# An antibody Fv against a helical face of YghG

An aspartate juts from the start of a helix on YghG, a lipoprotein of Escherichia coli, and meets both a lysine and a glutamate of the starting antibody. We follow changes around that aspartate and along its helix, comparing each design with the parent, the best one so far. All structures and binding effects here are computed, not measured, and may be mistaken.

Target sequence: CASHNENASLLAKKQAQNISQNLPIKSAGYTLVLAQSSGTTVKMTIISEAGTQTTQTPDAFLTSYQRQMCADPTVKLMITEGINYSITINDTRTGNQYQRKLDRTTCGIVKA

Starting Fv: VH: QVQLVQSGAEVKKPGASVKVSCKGSGYTFTDSKIHWVRQAPGQRLEWIGEIQPEDGGTRYNQKFKGRVTLTVDISASTAYMELSSLRSEDTAVYYCARFDYRESAFDIWGQGTLVTVSS VL: DVVMTQSPLSLPVTPGEPASISCRSSQSLLADYGYNFLNWYLQKPGQSPQLLIYGASDRASGVPDRFSGSGSGTDFTLKISRVEAEDVGVYYCMQNLYDPPTFGQGTKVEIK

Predicted complex (target, then binder):
């Protein structure tokens, strides 16, 4: 039968498709614009709004977003199944990138 | 075991530049941002900027724009802060600090570097 | 810039007594996903700052449980249930939700 990685890769692809159905999503001057899969990773791309005056730092936004995602039952399930999330902010004002990886360790998920 | 070790005290004339080093050890240097903070005598702690070692990306306090440059040497696990066009009000202890994104806080600080600007 | 205001600025204490330090911010530090971007640091005499509390109420690793943080939004409190001699120094609150990150004036805690 298929390897564990092949099953997780299919779940990552499905998860990315599910997220994509609801894009764009705006919050606090940041917009989630893209969700893709690569292997077992769901890659999520966020941009800072060029025409919106946001004062929250990219790292503060990512910390809040990570906490919300790590609490989400669907995200918890996906991580338990071997999926991880790579969240990237592209700051359009500076060209800088900010990145967080969500997995069992960074979300604090302990297997029972 | 995790530590940040900074270069020694500097005495400078107005108009000169200073470059302070900050060497990280006991952790994977590229995993965490390095921030710079200063404290002038009798003044609050003041944020200067940040650098991400992996890609060299920087963010600066607008107060210092044009005078401060943050760099890294990954192979030496060392971050640098260079401050140019020094003035007497730049006399301060300069700290580097490691940013922990889980805590969203500065969890490890260097010992500080006194920079004295006198005419 | 977000203004951080501490009270009192000087706090003489007797060992074994409780201590309480107030910090107010000019803007709410409670982000959209329920996290308060408020930290407390202690700078002991002759030392660099050390992290005590993050997220308004969470103790950093190795910090004794006599230290507790509370508050949300704009009003925050650090409490020391029983002050010990090694607790002397200057306590700073700090916000990092908005650029630039900013610190309070400091509260000097010293033994009477």
């Amino acid at each position: 039968c298929a390897s564990h990685n092949e099953n997780a890769s299919l779940l990552a692809k499905k998860q990315a498709q599910n997220i994509s159905q609801n894009l764009p999503i705006k919050s606090a001057g940041y917009t989630l614009v893209l969700a893709q899969s690569s292997g077992t990773t769901v890659k999520m791309t966020i941009i800072s709004e060029a025409g919106t005056q946001t004062t929250q730092t990219p790292d503060a936004f990512l910390t809040s977003y990570q906490r919300q995602m790590c609490a989400d039952p669907t995200v918890k399930l996906m991580i338990t199944e071997g999926i991880n999330y790579s969240i990237t902010i592209n700051d359009t004002r500076t060209g800088n990138q900010y990145q967080r990886k969500l997995d069992r360790t960074t979300c604090g998920i302990v297997k029972a | 075991q995790v530590q940040l070790v900074q270069s020694g005290a500097e005495v400078k004339k107005p108009g000169a530049s200073v470059k302070v080093s900050c060497k990280g050890s006991g952790y994977t240097f590229t995993d965490s941002k390095i921030h710079w903070v200063r404290q002038a005598p009798g003044q609050r702690l003041e944020w200067i900027g940040e650098i991400q070692p992996e890609d060299g990306g920087t963010r600066y306090n607008q107060k210092f724009k044009g005078r401060v440059t943050l760099t890294v040497d990954i192979s030496a696990s060392t971050a640098y802060m260079e401050l140019s066009s020094l003035r007497s009000e730049d006399t301060a202890v300069y700290y580097c600090a490691r940013f922990d994104y889980r805590e969203s806080a500065f969890d490890i600080w260097g010992q500080g570097t006194l920079v004295t600007v006198s005419s | 810039d977000v203004v951080m205001t501490q009270s009192p600025l000087s706090l003489p204490v007797t060992p074994g007594e409780p201590a309480s330090i107030s910090c107010r911010s000019s803007q709410s530090l409670l982000a959209d996903y329920g996290y308060n971007f408020l930290n407390w640091y202690l700078q002991k005499p002759g030392q660099s700052p050390q992290l005590l509390i993050y997220g308004a109420s969470d103790r950093a690793s190795g910090v004794p449980d006599r230290f507790s943080g509370s508050g949300s939004g704009t009003d925050f409190t650090l409490k020391i249930s029983r002050v010990e001699a090694e607790d002397v120094g200057v306590y700073y609150c700090m916000q990092n939700l908005y650029d630039p990150p900013t610190f309070g004036q400091g509260t000097k805690v010293e033994i009477k």

Numbering is sequential along each chain, with no antibody scheme applied. Antibody residues carry VH or VL, and unprefixed residues belong to the target.

The aspartate is D59, salt-bridged to VH K33 and close to VH E50. Further along the helix, CDR-H3 meets T63 and CDR-L1 covers S64, R67 and Q68. CDR-L3 follows the preceding loop, from T55 to T57, while CDR-H2 reaches a strand at N96.

## The aromatic residues along the helix

We begin with VH Y101I/VL Y33F. The VH tyrosine lies against Q66 and R100, with a backbone hydrogen bond to T63. The VL tyrosine rests on S64, Y65 and Q68 and hydrogen-bonds to S27 and Q68. The predicted effect on affinity is severely detrimental. The Fv can no longer be placed reliably, so contacts cannot explain the loss.

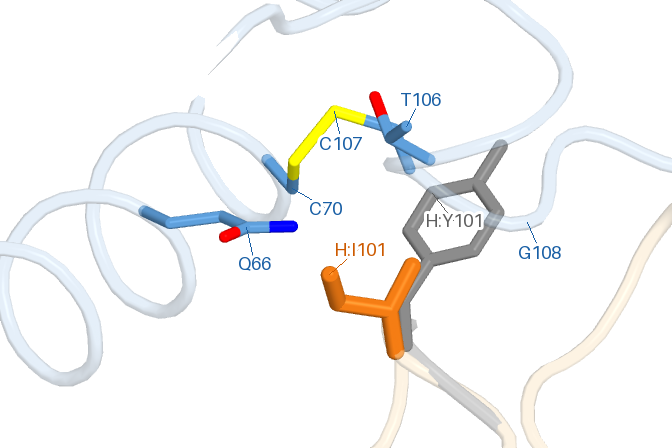
VH Y101I near target Q66, C70 and T106, with the old binder laid onto the new pose, the old side chain gray, the new one orange and target residues blue. Here and below, any dashes link polar atoms that lie close in one sampled model; the text goes by what most predictions agree on, which may be fewer bonds.

VH F99L replaces a ring that leans on D59. This change is predicted to weaken binding slightly. The leucine finds no lasting contact, and although VH R102 gains hydrogen bonds, VH T58 loses its bond to N96. The smaller side chain probably fills the space beside D59 less well.

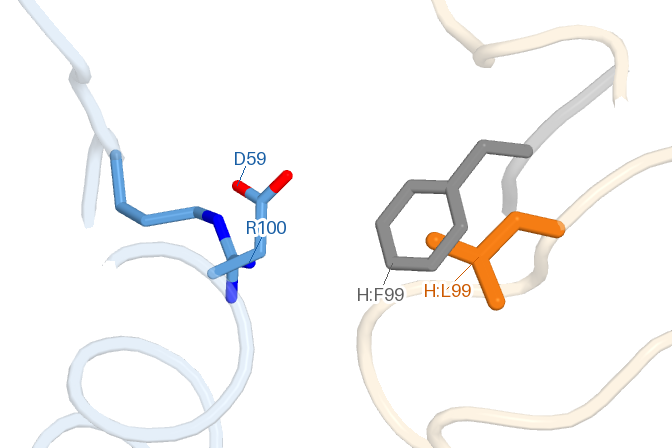
VH F99L, with target D59 and R100.

Next comes VH Y101I alone, removing the ring from Q66 and R100. Modelled binding comes out about equal to the parent's, and the starting Fv stays. Isoleucine keeps R100 but gives up Q66 and the bond to T63. The ring seems dispensable, and its removal alone does not account for the first design's result.

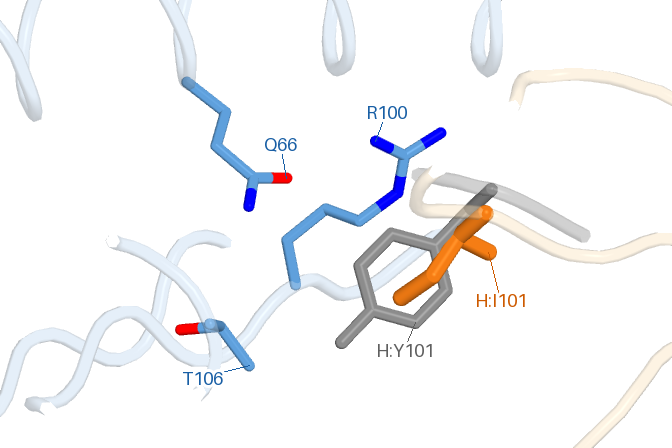
VH Y101I, with target Q66, R100 and T106.

VL Y33F/Y35D removes the hydroxyl that reaches S27 and Q68 and replaces a tyrosine lying against R67. With this pair the computed complex strengthens slightly, and the design becomes the parent. VL F33 sits among F61, S64, Y65 and Q68, while VL D35 hydrogen-bonds to S64 and forms a salt bridge with R67. Charge pairing is a plausible reason, though neither change is tested alone.

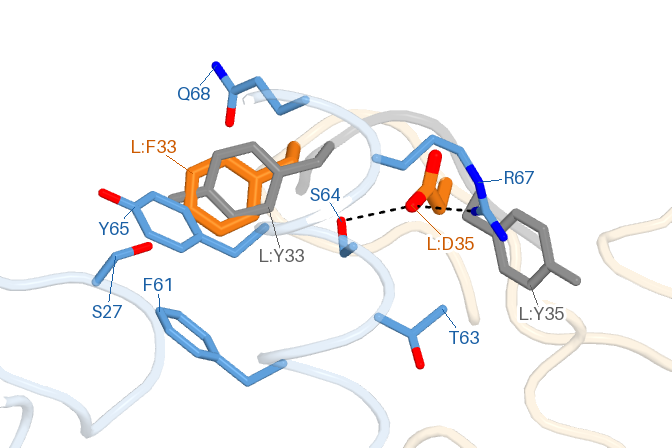
VL Y33F/Y35D, with target S27, F61, S64, Y65, R67 and Q68.

VH R59K/VL F37S alters an arginine that only grazes target T57 and Y98, and a phenylalanine that covers A60, T63 and S64. The expected effect on affinity is strongly detrimental. The lysine still brushes T57, but the serine has no stable partner. Losing the ring's cover over the helix is the likelier cause, although the two changes cannot be separated.

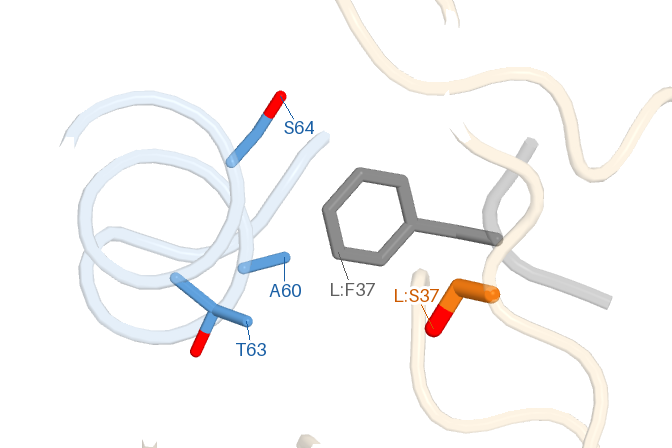
VL F37S, with target A60, T63 and S64.

## CDR-L1 and CDR-H1 at opposite ends of the helix

VL F33N puts a small amide where the ring touches F61, S64, Y65 and Q68. The change weakens predicted binding. Asparagine hydrogen-bonds to S64 but leaves F61 and Y65, and VL D35 loses its own hold on S64. The new polar contacts apparently do not repay the lost packing.

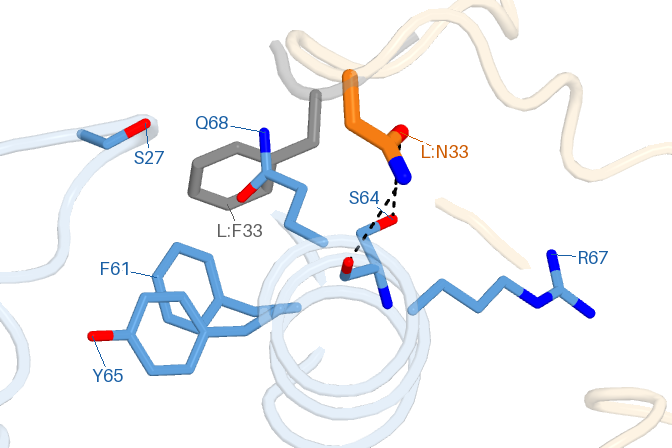
VL F33N, with target F61, S64, Y65 and Q68.

VL F33D takes the same ring off the same patch and substitutes a carboxylate. Computed binding comes out stronger than the parent's, and this change is carried forward. Aspartate also hydrogen-bonds to S64, and it joins VL D35 in pairing with R67. Since asparagine is nearly the same shape, the charge is probably what makes the difference.

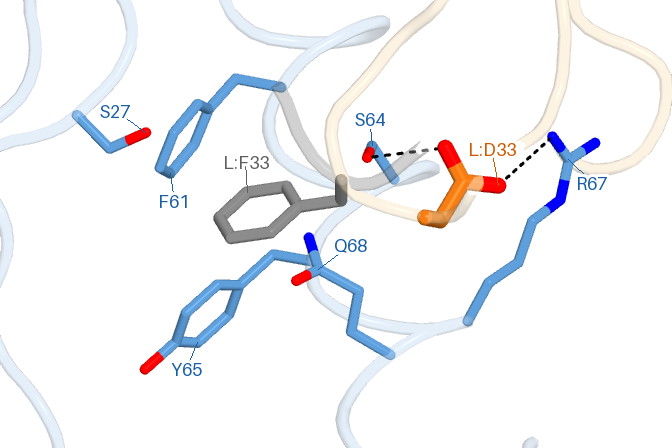
VL F33D, with target F61, S64, Y65, R67 and Q68.

VH K33Q/VL D33N neutralizes both the lysine paired with D59 and the aspartate paired with R67. Owing to these changes, the modelled complex weakens greatly. The amides hydrogen-bond to D59 and S64 respectively, but both original salt bridges are gone. Neutral partners seem poor substitutes, even with VH R59 now bridging to D59, though each change's share is unknown.

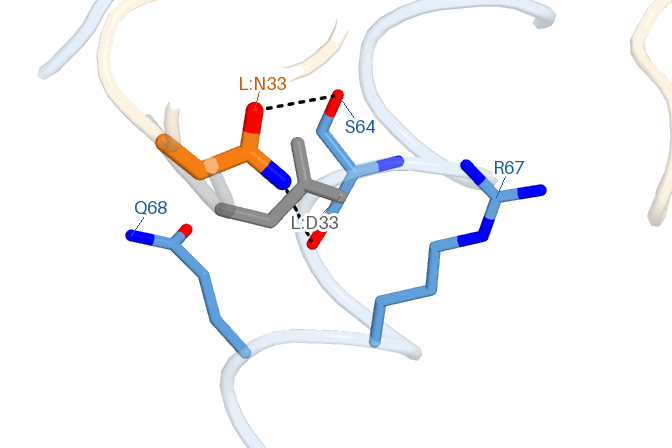
VL D33N, with target S64, R67 and Q68.

VH Y101I/VL D33F replaces the tyrosine on R100 and the aspartate that holds S64 and R67. The predicted effect on affinity is detrimental. Isoleucine keeps the contacts with T63 and R100, while phenylalanine regains F61 and Y65 at the cost of the salt bridge. The earlier single changes point to the missing aspartate as the cause.

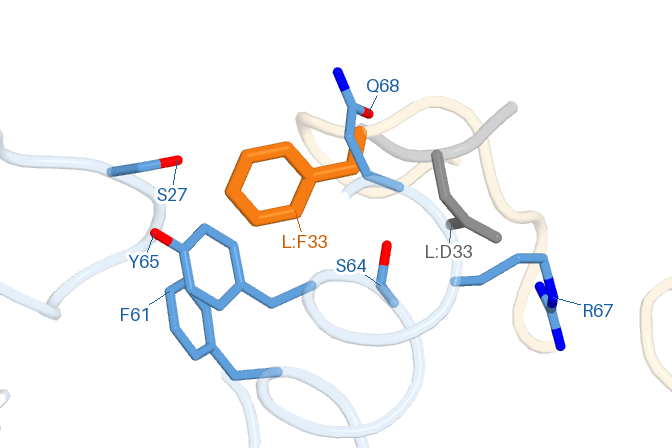
VL D33F, with target F61, S64, Y65, R67 and Q68.

VH K33F puts a ring in place of the lysine that pairs with D59 and lies against target Y98. This is predicted to weaken binding drastically, and no dependable bound arrangement emerges. With no new contacts to inspect, we can only infer that D59 needs a positive partner here, particularly with VH E50 so close.

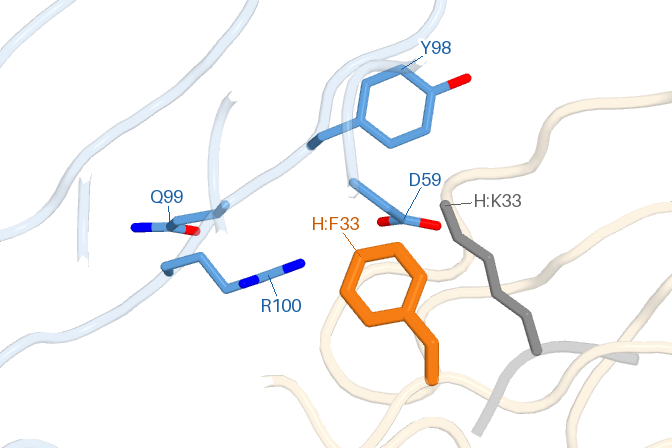
VH K33F, with target D59, Y98, Q99 and R100.

## The CDR3 loops around A60

VL L97W enlarges a residue that touches Q56 and bonds backbone to backbone with T57. Predicted binding comes out about level with the parent's, so the leucine stays. Tryptophan keeps those contacts and reaches A60, F61 and S64, but CDR-L1 loses hydrogen bonds to S27 and S64. The gains and losses may simply cancel.

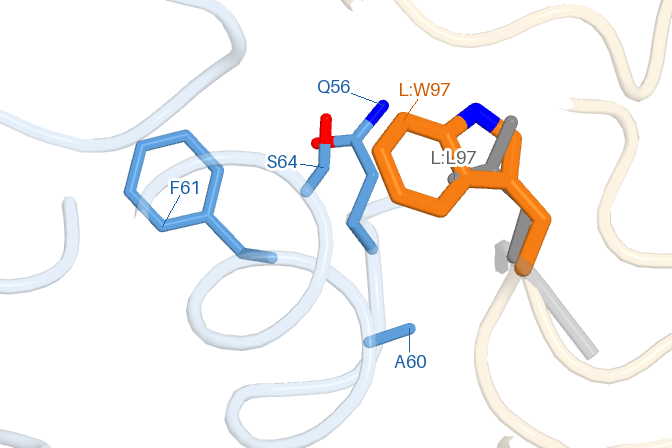
VL L97W, with target Q56, A60, F61 and S64.

VH S104V changes a serine that touches T63 in the starting Fv but has no persistent contact in the parent. With valine the computed complex strengthens slightly, giving a new parent. The side chain settles against A60 and T63, whose methyl groups likely suit a small nonpolar neighbour. VH Q52 also comes to rest on target Y98.

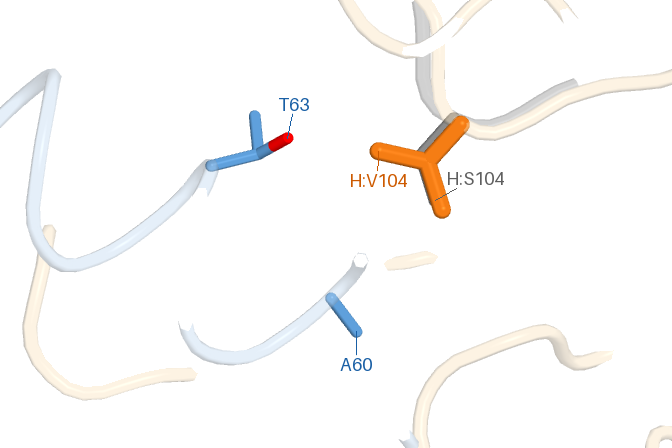
VH S104V, with target A60 and T63.

## The VH side of the site

VH E54Y changes a CDR-H2 residue that has no regular partner on the target. No appreciable effect on affinity is expected, and the parent stands. The tyrosine is likewise unengaged, which suggests that this position lies outside the working interface, despite some contacts shifting elsewhere.

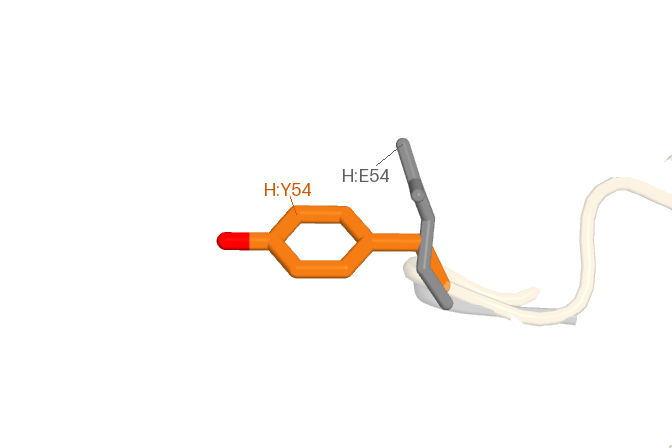
VH E54Y, with no target residue near enough to be drawn.

VH Y101N returns to the tyrosine that rests on R100 and bonds through its backbone to T63. The change leaves predicted binding much as it is and is not kept. Asparagine preserves both contacts and adds a hydrogen bond to R100, which may only replace one to water. As with isoleucine alone, the side chain appears to matter little.

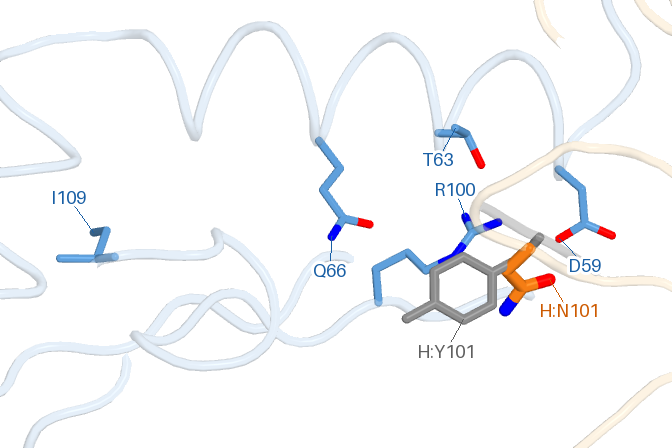
VH Y101N, with target T63, Q66 and R100.

## The middle of the helix and its flanks

VH G57N/VL D32Q changes a glycine that skims N96 and an aspartate hydrogen-bonded to S27. Modelled binding comes out slightly stronger, and this design becomes the parent. VH N57 lies against N96, while VL Q32 hydrogen-bonds to Q56 and touches S64 and Q68. The added reach may outweigh the VH contacts lost at target Q97 and Y98, but neither change can be credited alone.

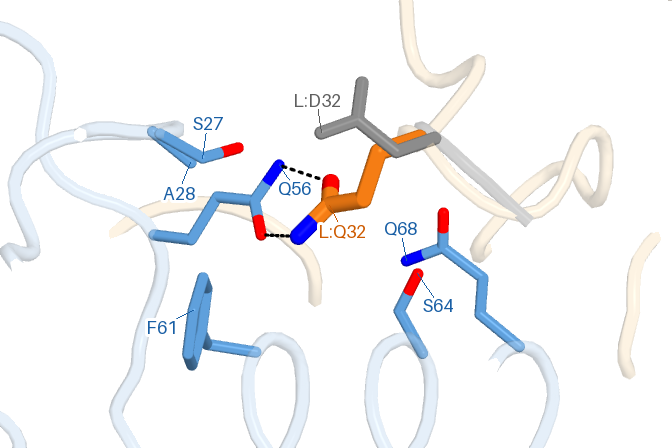
VL D32Q, with target S27, Q56, S64 and Q68.

VH V104T/VL D33H replaces the valine on A60 and T63 and the aspartate on S64, R67 and Q68. Owing to the pair, the predicted complex weakens sharply. Threonine keeps only T63, and histidine hydrogen-bonds to S64 and Q68 without engaging R67. CDR-H2 also lets go of N96. The lost charge fits the earlier results at this VL position, though the more polar threonine may contribute.

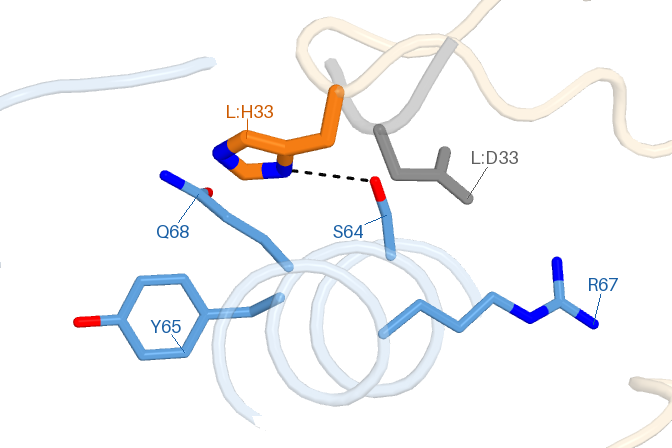
VL D33H, with target S64, Y65, R67 and Q68.

VL Q32T shortens the side chain that spans Q56, S64 and Q68. The computed effect on affinity is detrimental. Threonine hydrogen-bonds to Q68 but leaves Q56 and S64, and VL D33 loses its backbone bond to S64. Glutamine's length probably lets it bridge the target's loop and helix.

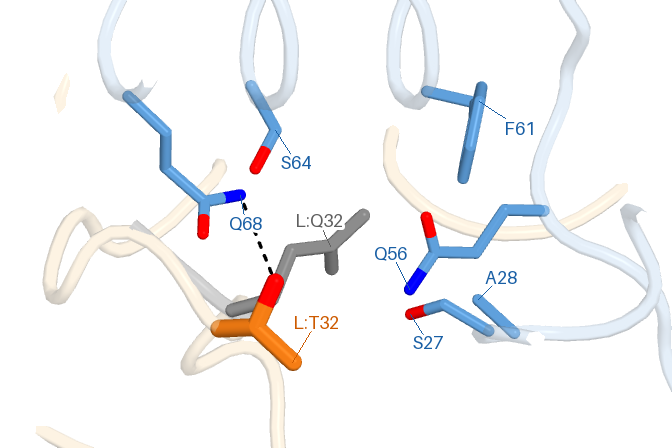
VL Q32T, with target Q56, S64 and Q68.

## The whole interface

The best design carries VH G57N/S104V and VL D32Q/Y33D/Y35D. It is predicted to bind far better than the starting Fv, with a confidently modelled interface.

Final Fv: VH: QVQLVQSGAEVKKPGASVKVSCKGSGYTFTDSKIHWVRQAPGQRLEWIGEIQPEDGNTRYNQKFKGRVTLTVDISASTAYMELSSLRSEDTAVYYCARFDYREVAFDIWGQGTLVTVSS VL: DVVMTQSPLSLPVTPGEPASISCRSSQSLLAQDGDNFLNWYLQKPGQSPQLLIYGASDRASGVPDRFSGSGSGTDFTLKISRVEAEDVGVYYCMQNLYDPPTFGQGTKVEIK

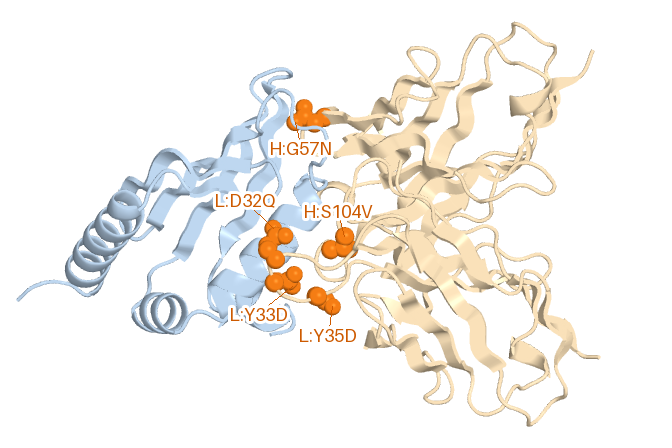
The whole final complex, with the target pale blue, the binder pale orange and side chains that differ from the start as orange spheres.

The predictions favor a binder that answers the charge at each end of the helix: lysine at VH 33 for D59, and aspartates at VL 33 and VL 35 for R67. Of the two acids, VL D33 has the more direct support. Between these anchors they favor nonpolar cover over A60, T63 and S64, from a valine at VH 104 and phenylalanines at VH 99 and probably VL 37. On the flanks, glutamine at VL 32 reaches Q56, while VL L97 and VH T58 make backbone hydrogen bonds to T57 and N96.

The things to avoid, on these predictions, are uncharged residues at VH 33 or VL 33, threonine at VL 32 and, probably, a small polar residue at VL 37. Extra bulk at VL 97 and the single changes tried at VH 54 and VH 101 bring no expected gain.